# Substitutions in a minibinder against a Streptococcus S24 family peptidase

Target, a Streptococcus S24 family peptidase (possibly a single domain): ETIEVDEQPPRHDIATKVSGDSMQPDYQDGDILYLVDKGLTTYNGDLAVIAYGDRSYFKKIYTENGRLRLVSLNDKYEDIILDVPPAEDTHIKIYAVVRVYREK

Starting binder: GYYVIEKKDIKNLIDAIKKEFKLKGDPEIEEEKKNRYLLKFIGEKGEEFWVNILKRKPDRLTVNVILTGGDELLSLYQFIFDPKTKKLKRIN

Predicted starting complex, target first:
Amino acid sequence: ETIEVDEQPPRHDIATKVSGDSMQPDYQDGDILYLVDKGLTTYNGDLAVIAYGDRSYFKKIYTENGRLRLVSLNDKYEDIILDVPPAEDTHIKIYAVVRVYREK
Amino acid sequence: GYYVIEKKDIKNLIDAIKKEFKLKGDPEIEEEKKNRYLLKFIGEKGEEFWVNILKRKPDRLTVNVILTGGDELLSLYQFIFDPKTKKLKRIN
Repeated sequence: ETIEVDEQPPRHDIATKVSGDSMQPDYQDGDILYLVDKGLTTYNGDLAVIAYGDRSYFKKIYTENGRLRLVSLNDKYEDIILDVPPAEDTHIKIYAVVRVYREK
Repeated sequence: GYYVIEKKDIKNLIDAIKKEFKLKGDPEIEEEKKNRYLLKFIGEKGEEFWVNILKRKPDRLTVNVILTGGDELLSLYQFIFDPKTKKLKRIN
């Protein structure tokens, strides 16, 4: 879903909306994430949107023993371990979050 | 169907990975199953190359390499390896 905002955002490739409460309290349902595909490299602990097959995740991204570990800020949620490559005939895209916008 | 990685193909893939990343040592095999391998190489600067290999199609190996090292960096390379031509092609 794309959303028009009332101020000029930073340069970005796509915008998406946070769904659910797994990144509370810092990120709320309905927050708008501005995303950039930064190619191959990110940092452990960065906020990322990960496209993994037909699913996408907004989490902190880590590597662990050759797999991706996705960590929710809301500690009620368990870490998600993603195998790489995916079993489906697709590949992984990782977007850096460059801005978060919250409507009042 | 069910897909099995041939040992000769894994040996040839190891050679291709070593060439791609200029790695000198042999990997440790961290996981070995009929349709997948997880290998770990250590680079000259101590960086870790975690090579995940999956056969999900009969004619190729899908290979993802996670490179991690100091400064908390994480790089993800995605490749297709053709066992007949022994070519490794990056897809990202």

All structures and outcomes here were computed, and none was checked by experiment.

## Round 1: N52D/T68S

Binder N52 hydrogen-bonded to the target's G66 backbone and lay against V84, while binder T68 grazed target N44 and T63. Against the parent sequence (the best design so far), N52D/T68S was predicted to leave a far poorer binder. No reliable pose emerged. Aspartate cannot donate a hydrogen bond as asparagine does, which may have mattered, but neither substitution was tested alone.

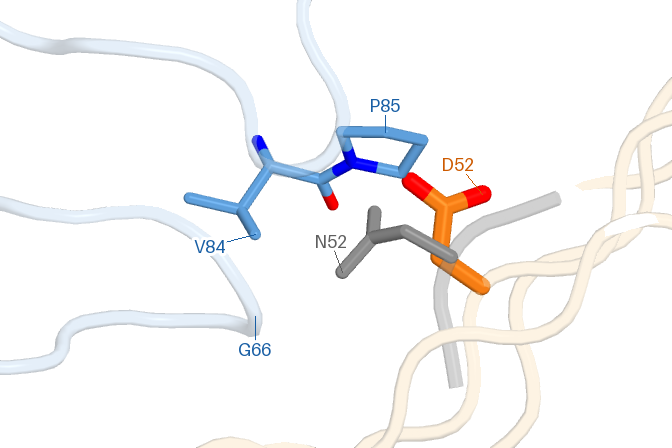
N52D near target G66, V84 and P85, with the old side chain gray, the new one orange and target residues blue. Each close-up shows one of several predicted models, with close polar atoms joined by dashes; the description keeps to bonds found in a majority of the models.

## Round 2: L73A/L76D

Binder L73 rested on target Y43; binder L76 paired with the target's L40 backbone and touched I92. Relative to the parent sequence, predicted affinity was sharply lowered. A73 still reached Y43, but D76 lost the backbone pairing and only brushed target I94. A charge among nonpolar residues was plausibly costly, though trimming position 73 may have contributed.

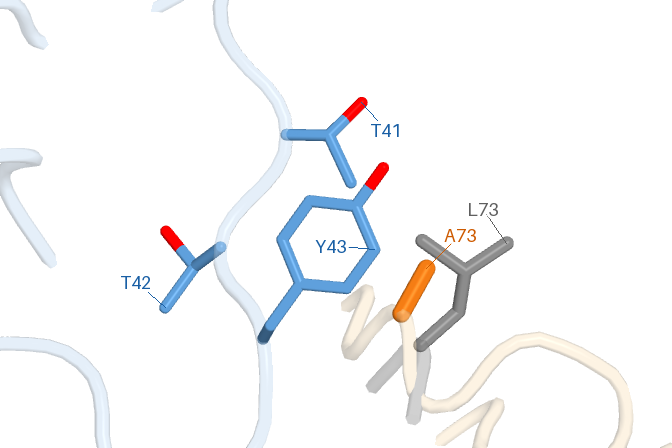
L73A beside target T41, T42 and Y43.

## Round 3: R36N/L73H

Binder R36, on strand 2, lightly touched target D83 and V84, and binder L73 sat against target Y43. With R36N/L73H, the design was expected to bind far less strongly. The complex could not be modelled with confidence, leaving no contacts to explain the result.

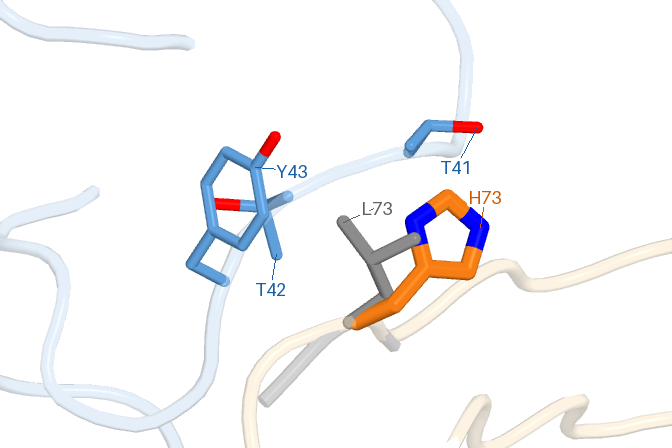
L73H with target T41, T42 and Y43.

## Round 4: L76V

This substitution shortened the binder's strand 5 leucine that contacted target L40 and I92. Predicted binding went down. V76 kept the backbone pairing with L40 but leaned on target I94 instead of I92. Valine probably filled this nonpolar patch less well.

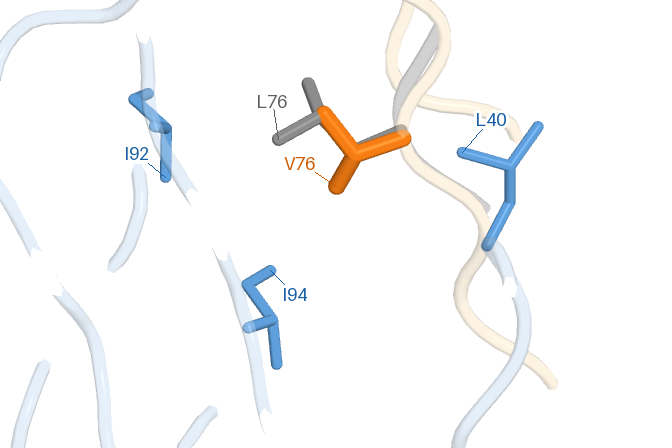
L76V among target L40, I92 and I94.

## Round 5: N64L/D71N

Binder N64, on strand 4, lay against target V84 and P85, and binder loop residue D71 skimmed target Y43. Against the parent sequence, N64L/D71N was predicted to give a better binder, and it became the new parent.

The pose shifted. L64 rested on P85, while N71 packed against target N44 and hydrogen-bonded to it through both backbone and side chain. Binder R36 also reached the target's D83 backbone. Leucine should suit a valine and proline surface better than an amide does, but either substitution could have driven the gain.

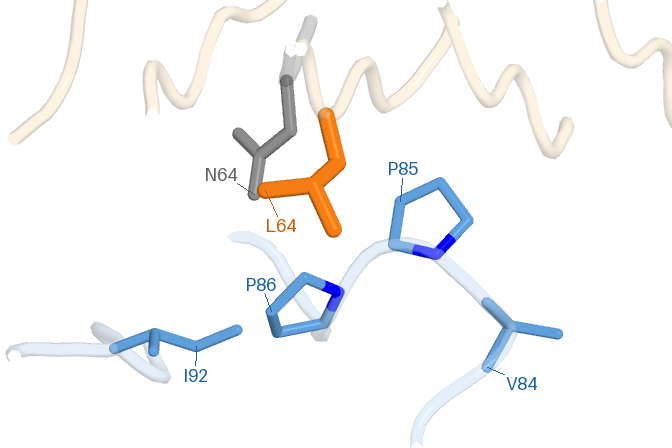
N64L facing target V84, P85, P86 and I92.

## Round 6: R56Y/Q78L

Binder R56 hydrogen-bonded to the target's P85 backbone and lay along P86 and A87. Binder Q78 bonded to the target backbone at T90 and I92 and touched H91. The pair lowered computed affinity greatly, and no dependable pose was found. Both substitutions removed side chains well suited to bonding with exposed backbone, a possible cause.

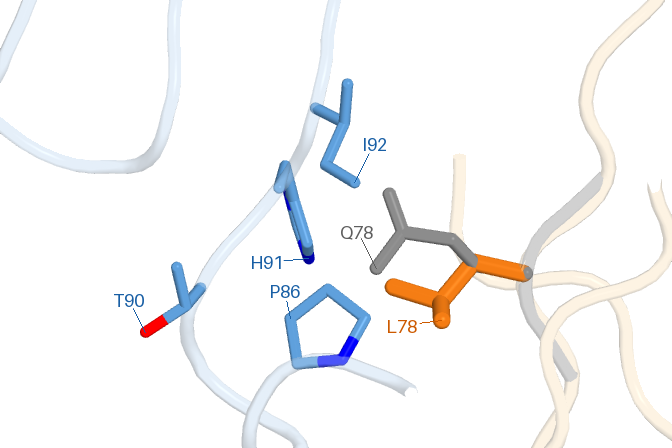
Q78L laid onto the parent's pose, with target P86, T90, H91 and I92.

## Round 7: I91L

Binder I91, in a loop near the C-terminus, touched target E88 and hydrogen-bonded through its backbone to target H91. With I91L, the design was expected to bind more strongly, and the substitution was carried forward. L91 kept only the E88 contact, while binder E72 gained a hydrogen bond to target Y43. The local contacts did not explain the improvement.

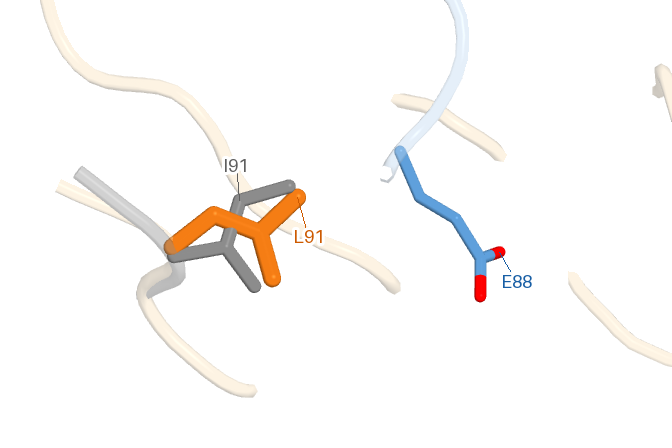
I91L next to target E88.

## Round 8: L73I/I80H

In the parent's pose, binder L73 paired with the target's T42 backbone and contacted T63 and I94; binder I80 rested on target E88. Predicted binding fell steeply for L73I/I80H. I73 kept the pairing and T63 but traded I94 for target T42 and I61. H80 scarcely reached E88, and binder L91 lost it. Altered packing at either end of strand 5 could have been responsible.

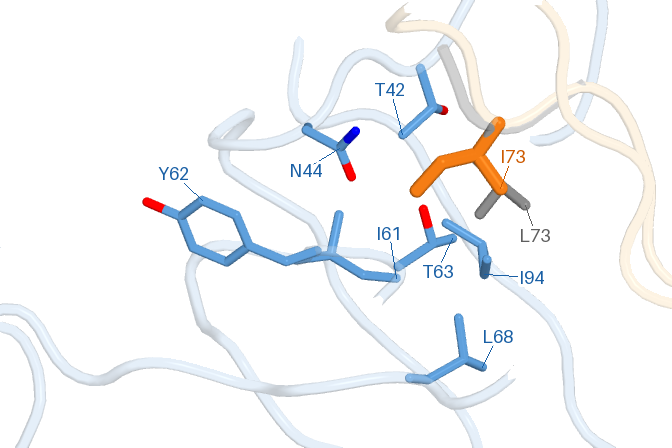
L73I surrounded by target T42, I61, T63, L68 and I94.

## Round 9: L38H

Binder L38, on strand 2, made only glancing contact with target N65 and G66. Against the parent sequence, L38H was predicted to leave a poorer binder. H38 hydrogen-bonded to target R67 and packed against it, but binder N52 lost its bond to G66, binder I66 left R67, and binder E72 lost its bond to target T41. The ring may have displaced contacts worth more than those it added.

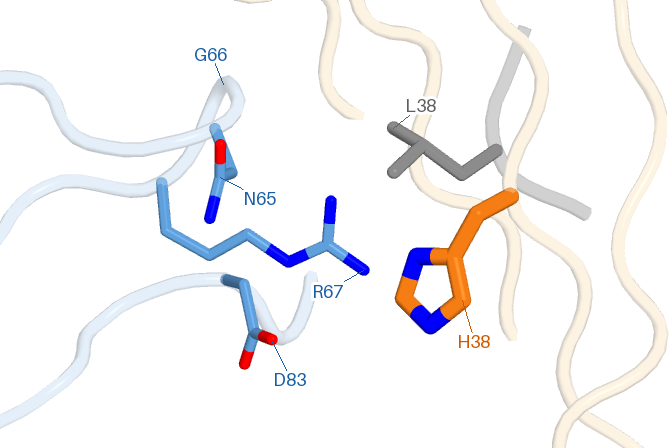
L38H near target N65, G66, R67 and D83.

## Round 10: L38F/L91N

Binder L38 sat at the fringe of target N65 and G66, and binder L91 touched target E88. Relative to the parent sequence, modelled affinity dropped a long way. F38 pressed on target G66 and R67, while N91 hydrogen-bonded to the E88 backbone and, through its own backbone, to target H91. The bonds from binder N52 and E72 broke as in round 9, again suggesting that a ring at 38 was disruptive, though L91N may have added to the loss.

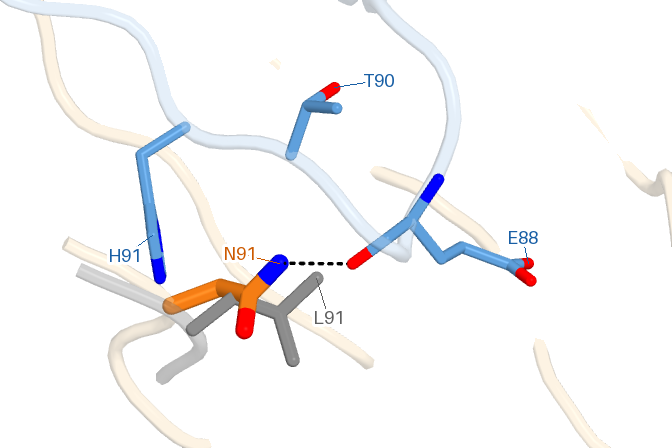
L91N with target E88, T90 and H91.

## Round 11: E31Q/N71D

Binder E31 had no lasting target contact in this parent, and binder N71 paired with the backbone of target N44 and packed against it. With E31Q/N71D, the design was expected to bind more strongly, so it became the parent sequence.

Q31 stayed clear of the target, and the restored D71 kept N44 while adding contact with target Y43. Salt bridges formed from binder E32 to target R67 and from binder R36 to target D83. Removing the neighboring charge may have favored E32 as the partner for R67, but the two substitutions were not separated.

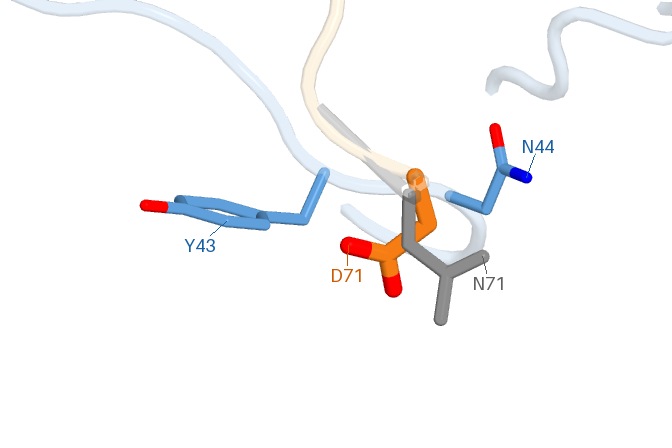
N71D beside target Y43 and N44.

## Round 12: S75E/L76I

Binder S75 made no consistent target contact, whereas binder L76 nestled against target L68, I92 and I94. Predicted binding stayed about level, and the parent was kept. E75 found no partner. I76 retained only I94, but binder L64 picked up I92. Isoleucine, unlike valine, preserves leucine's bulk, which may explain the tolerance.

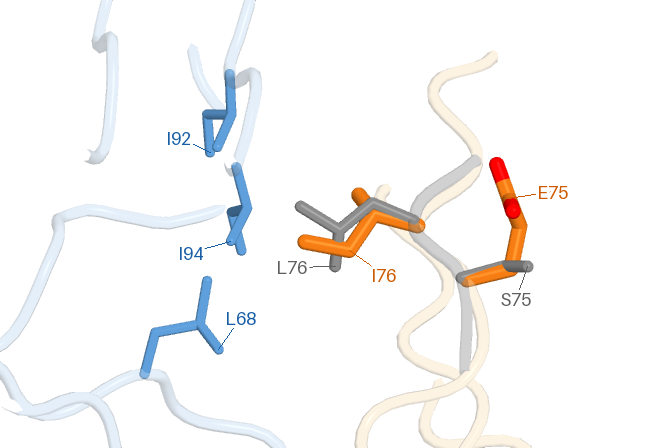
S75E/L76I with target L68, I92 and I94.

## Round 13: T68V

Binder T68, on strand 4, lay against target T63. Against the parent sequence, T68V was predicted to leave the binder essentially unchanged, and it was not adopted. The similarly shaped valine made the same contact, suggesting that the hydroxyl contributed little.

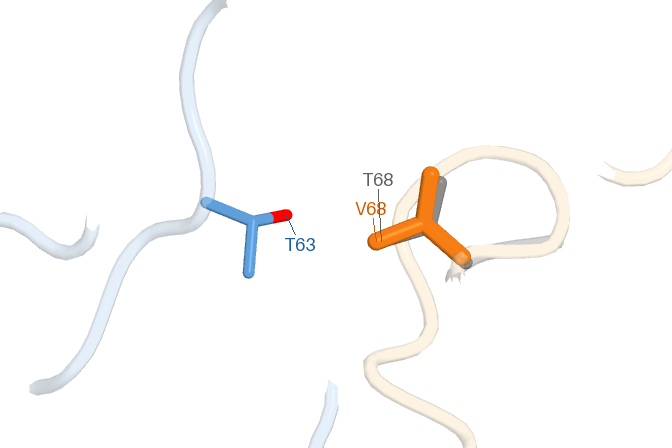
T68V against target T63.

## Round 14: R36V

Binder R36 formed a salt bridge with target D83 and a hydrogen bond to the V84 backbone. Relative to the parent sequence, R36V lowered predicted affinity. V36 had no persistent target contact, and binder N52 lost hold of target R67 and V84. Arginine's reach and charge probably helped secure this acidic loop.

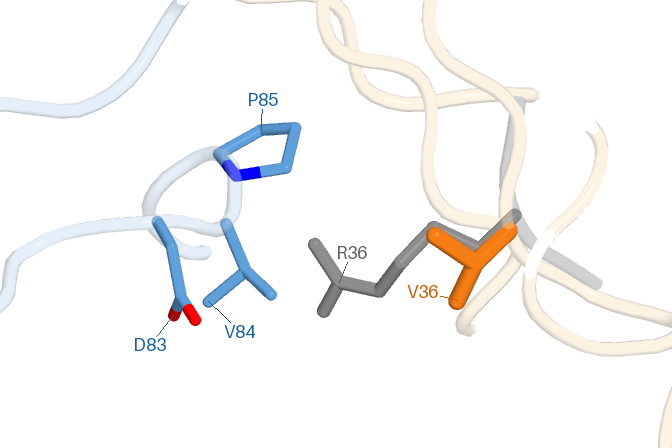
R36V opposite target D83, V84 and P85.

## Round 15: T62Y/L64H

On binder strand 4, T62 touched target P85 and E88, and L64 covered target V84, P85 and P86. With T62Y/L64H, the design was expected to bind much less strongly. Y62 kept only P85, and H64 exchanged P86 for target I92. Binder R36 lost its salt bridge, and binder R56 lost its bond to P85. The rings may have crowded the loop, or histidine may have been too polar for it.

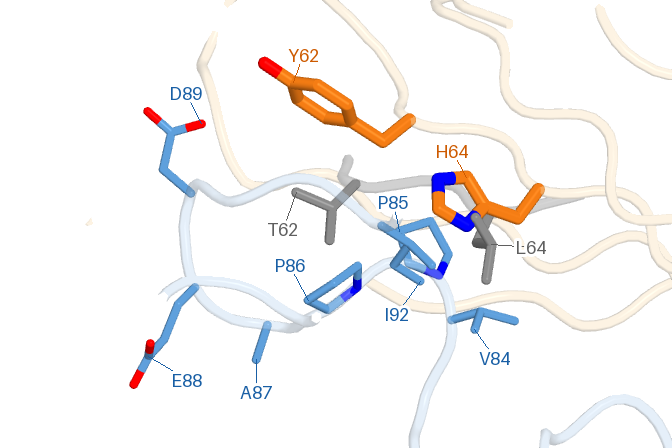
T62Y/L64H along the target loop from V84 to D89, with I92 nearby.

## Round 16: D71E

Binder D71 touched target Y43 and N44 and paired with the N44 backbone. Computed binding stayed roughly where it was, so the parent stood. E71 lost Y43 but kept N44. Aspartate, asparagine and glutamate had all supported the backbone pairing, which probably mattered more than the side chain.

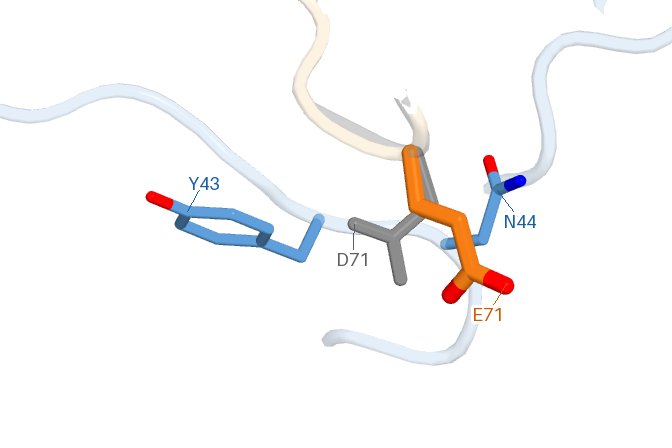
D71E alongside target Y43 and N44.

## Round 17: E32W/R56V

Binder E32 formed a salt bridge with target R67. Binder R56 formed one with target D83, bonded to the P85 and P86 backbone, and lay along P86 and A87. Against the parent sequence, E32W/R56V was predicted to leave a far poorer binder. No trustworthy pose remained. Neither replacement could form a salt bridge, a likely cause, though the cost of each was unknown.

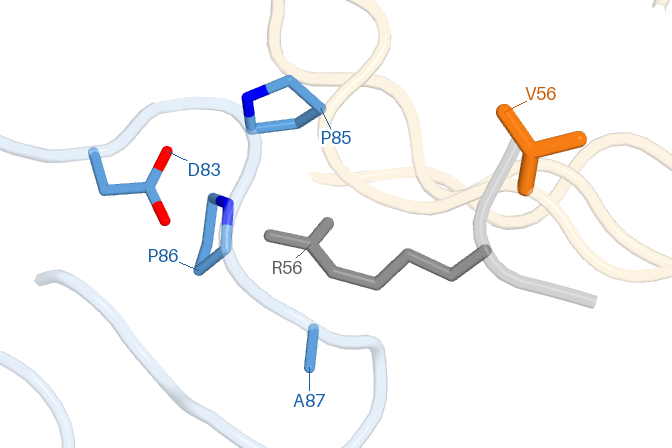
R56V laid onto the parent's pose, with target D83, P85, P86 and A87.

## The final design: E31Q/N64L/I91L

The best design came from round 11, with position 71 back at its original aspartate. It had a confidently modelled interface and was predicted to bind far better than the starting binder.

Final sequence: GYYVIEKKDIKNLIDAIKKEFKLKGDPEIEQEKKNRYLLKFIGEKGEEFWVNILKRKPDRLTVLVILTGGDELLSLYQFIFDPKTKKLKRLN

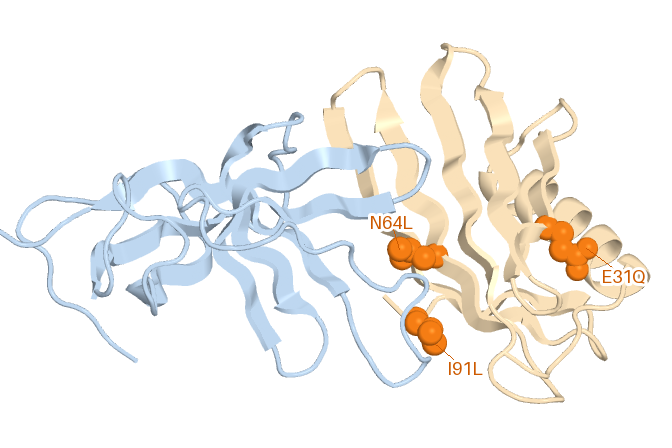
The whole final complex, with the target pale blue, the binder pale orange and side chains that differ from the start shown as orange spheres.

## What this target wants from a binder

The predictions favored a binder sheet with backbone pairing from positions 71 and 73 to target N44 and T42. They favored leucine-sized nonpolar bulk at binder 76, facing target L68, I92 and I94. The best design also had leucine at 64 against target V84 to P86, at 73 against target T63, and at 91 against target E88, where leucine outperformed isoleucine.

Around that packing, the models favored arginines at binder 36 and 56 for target D83 and the adjoining backbone, and glutamate at 32 for target R67. Binder amides N52 and Q78 bonded to exposed target backbone at G66 and at T90 and I92. Of these polar residues, only R36 was tested alone. Binder positions 68, 71 and 75 tolerated the modest changes tried.

The predictions argued against shrinking binder 76, putting a ring at 38 or shortening R36 to valine. With less certainty, since these changes came in pairs, they also disfavored charge at 76, rings at 62 and 64, and replacing N52, R56, L73 or Q78.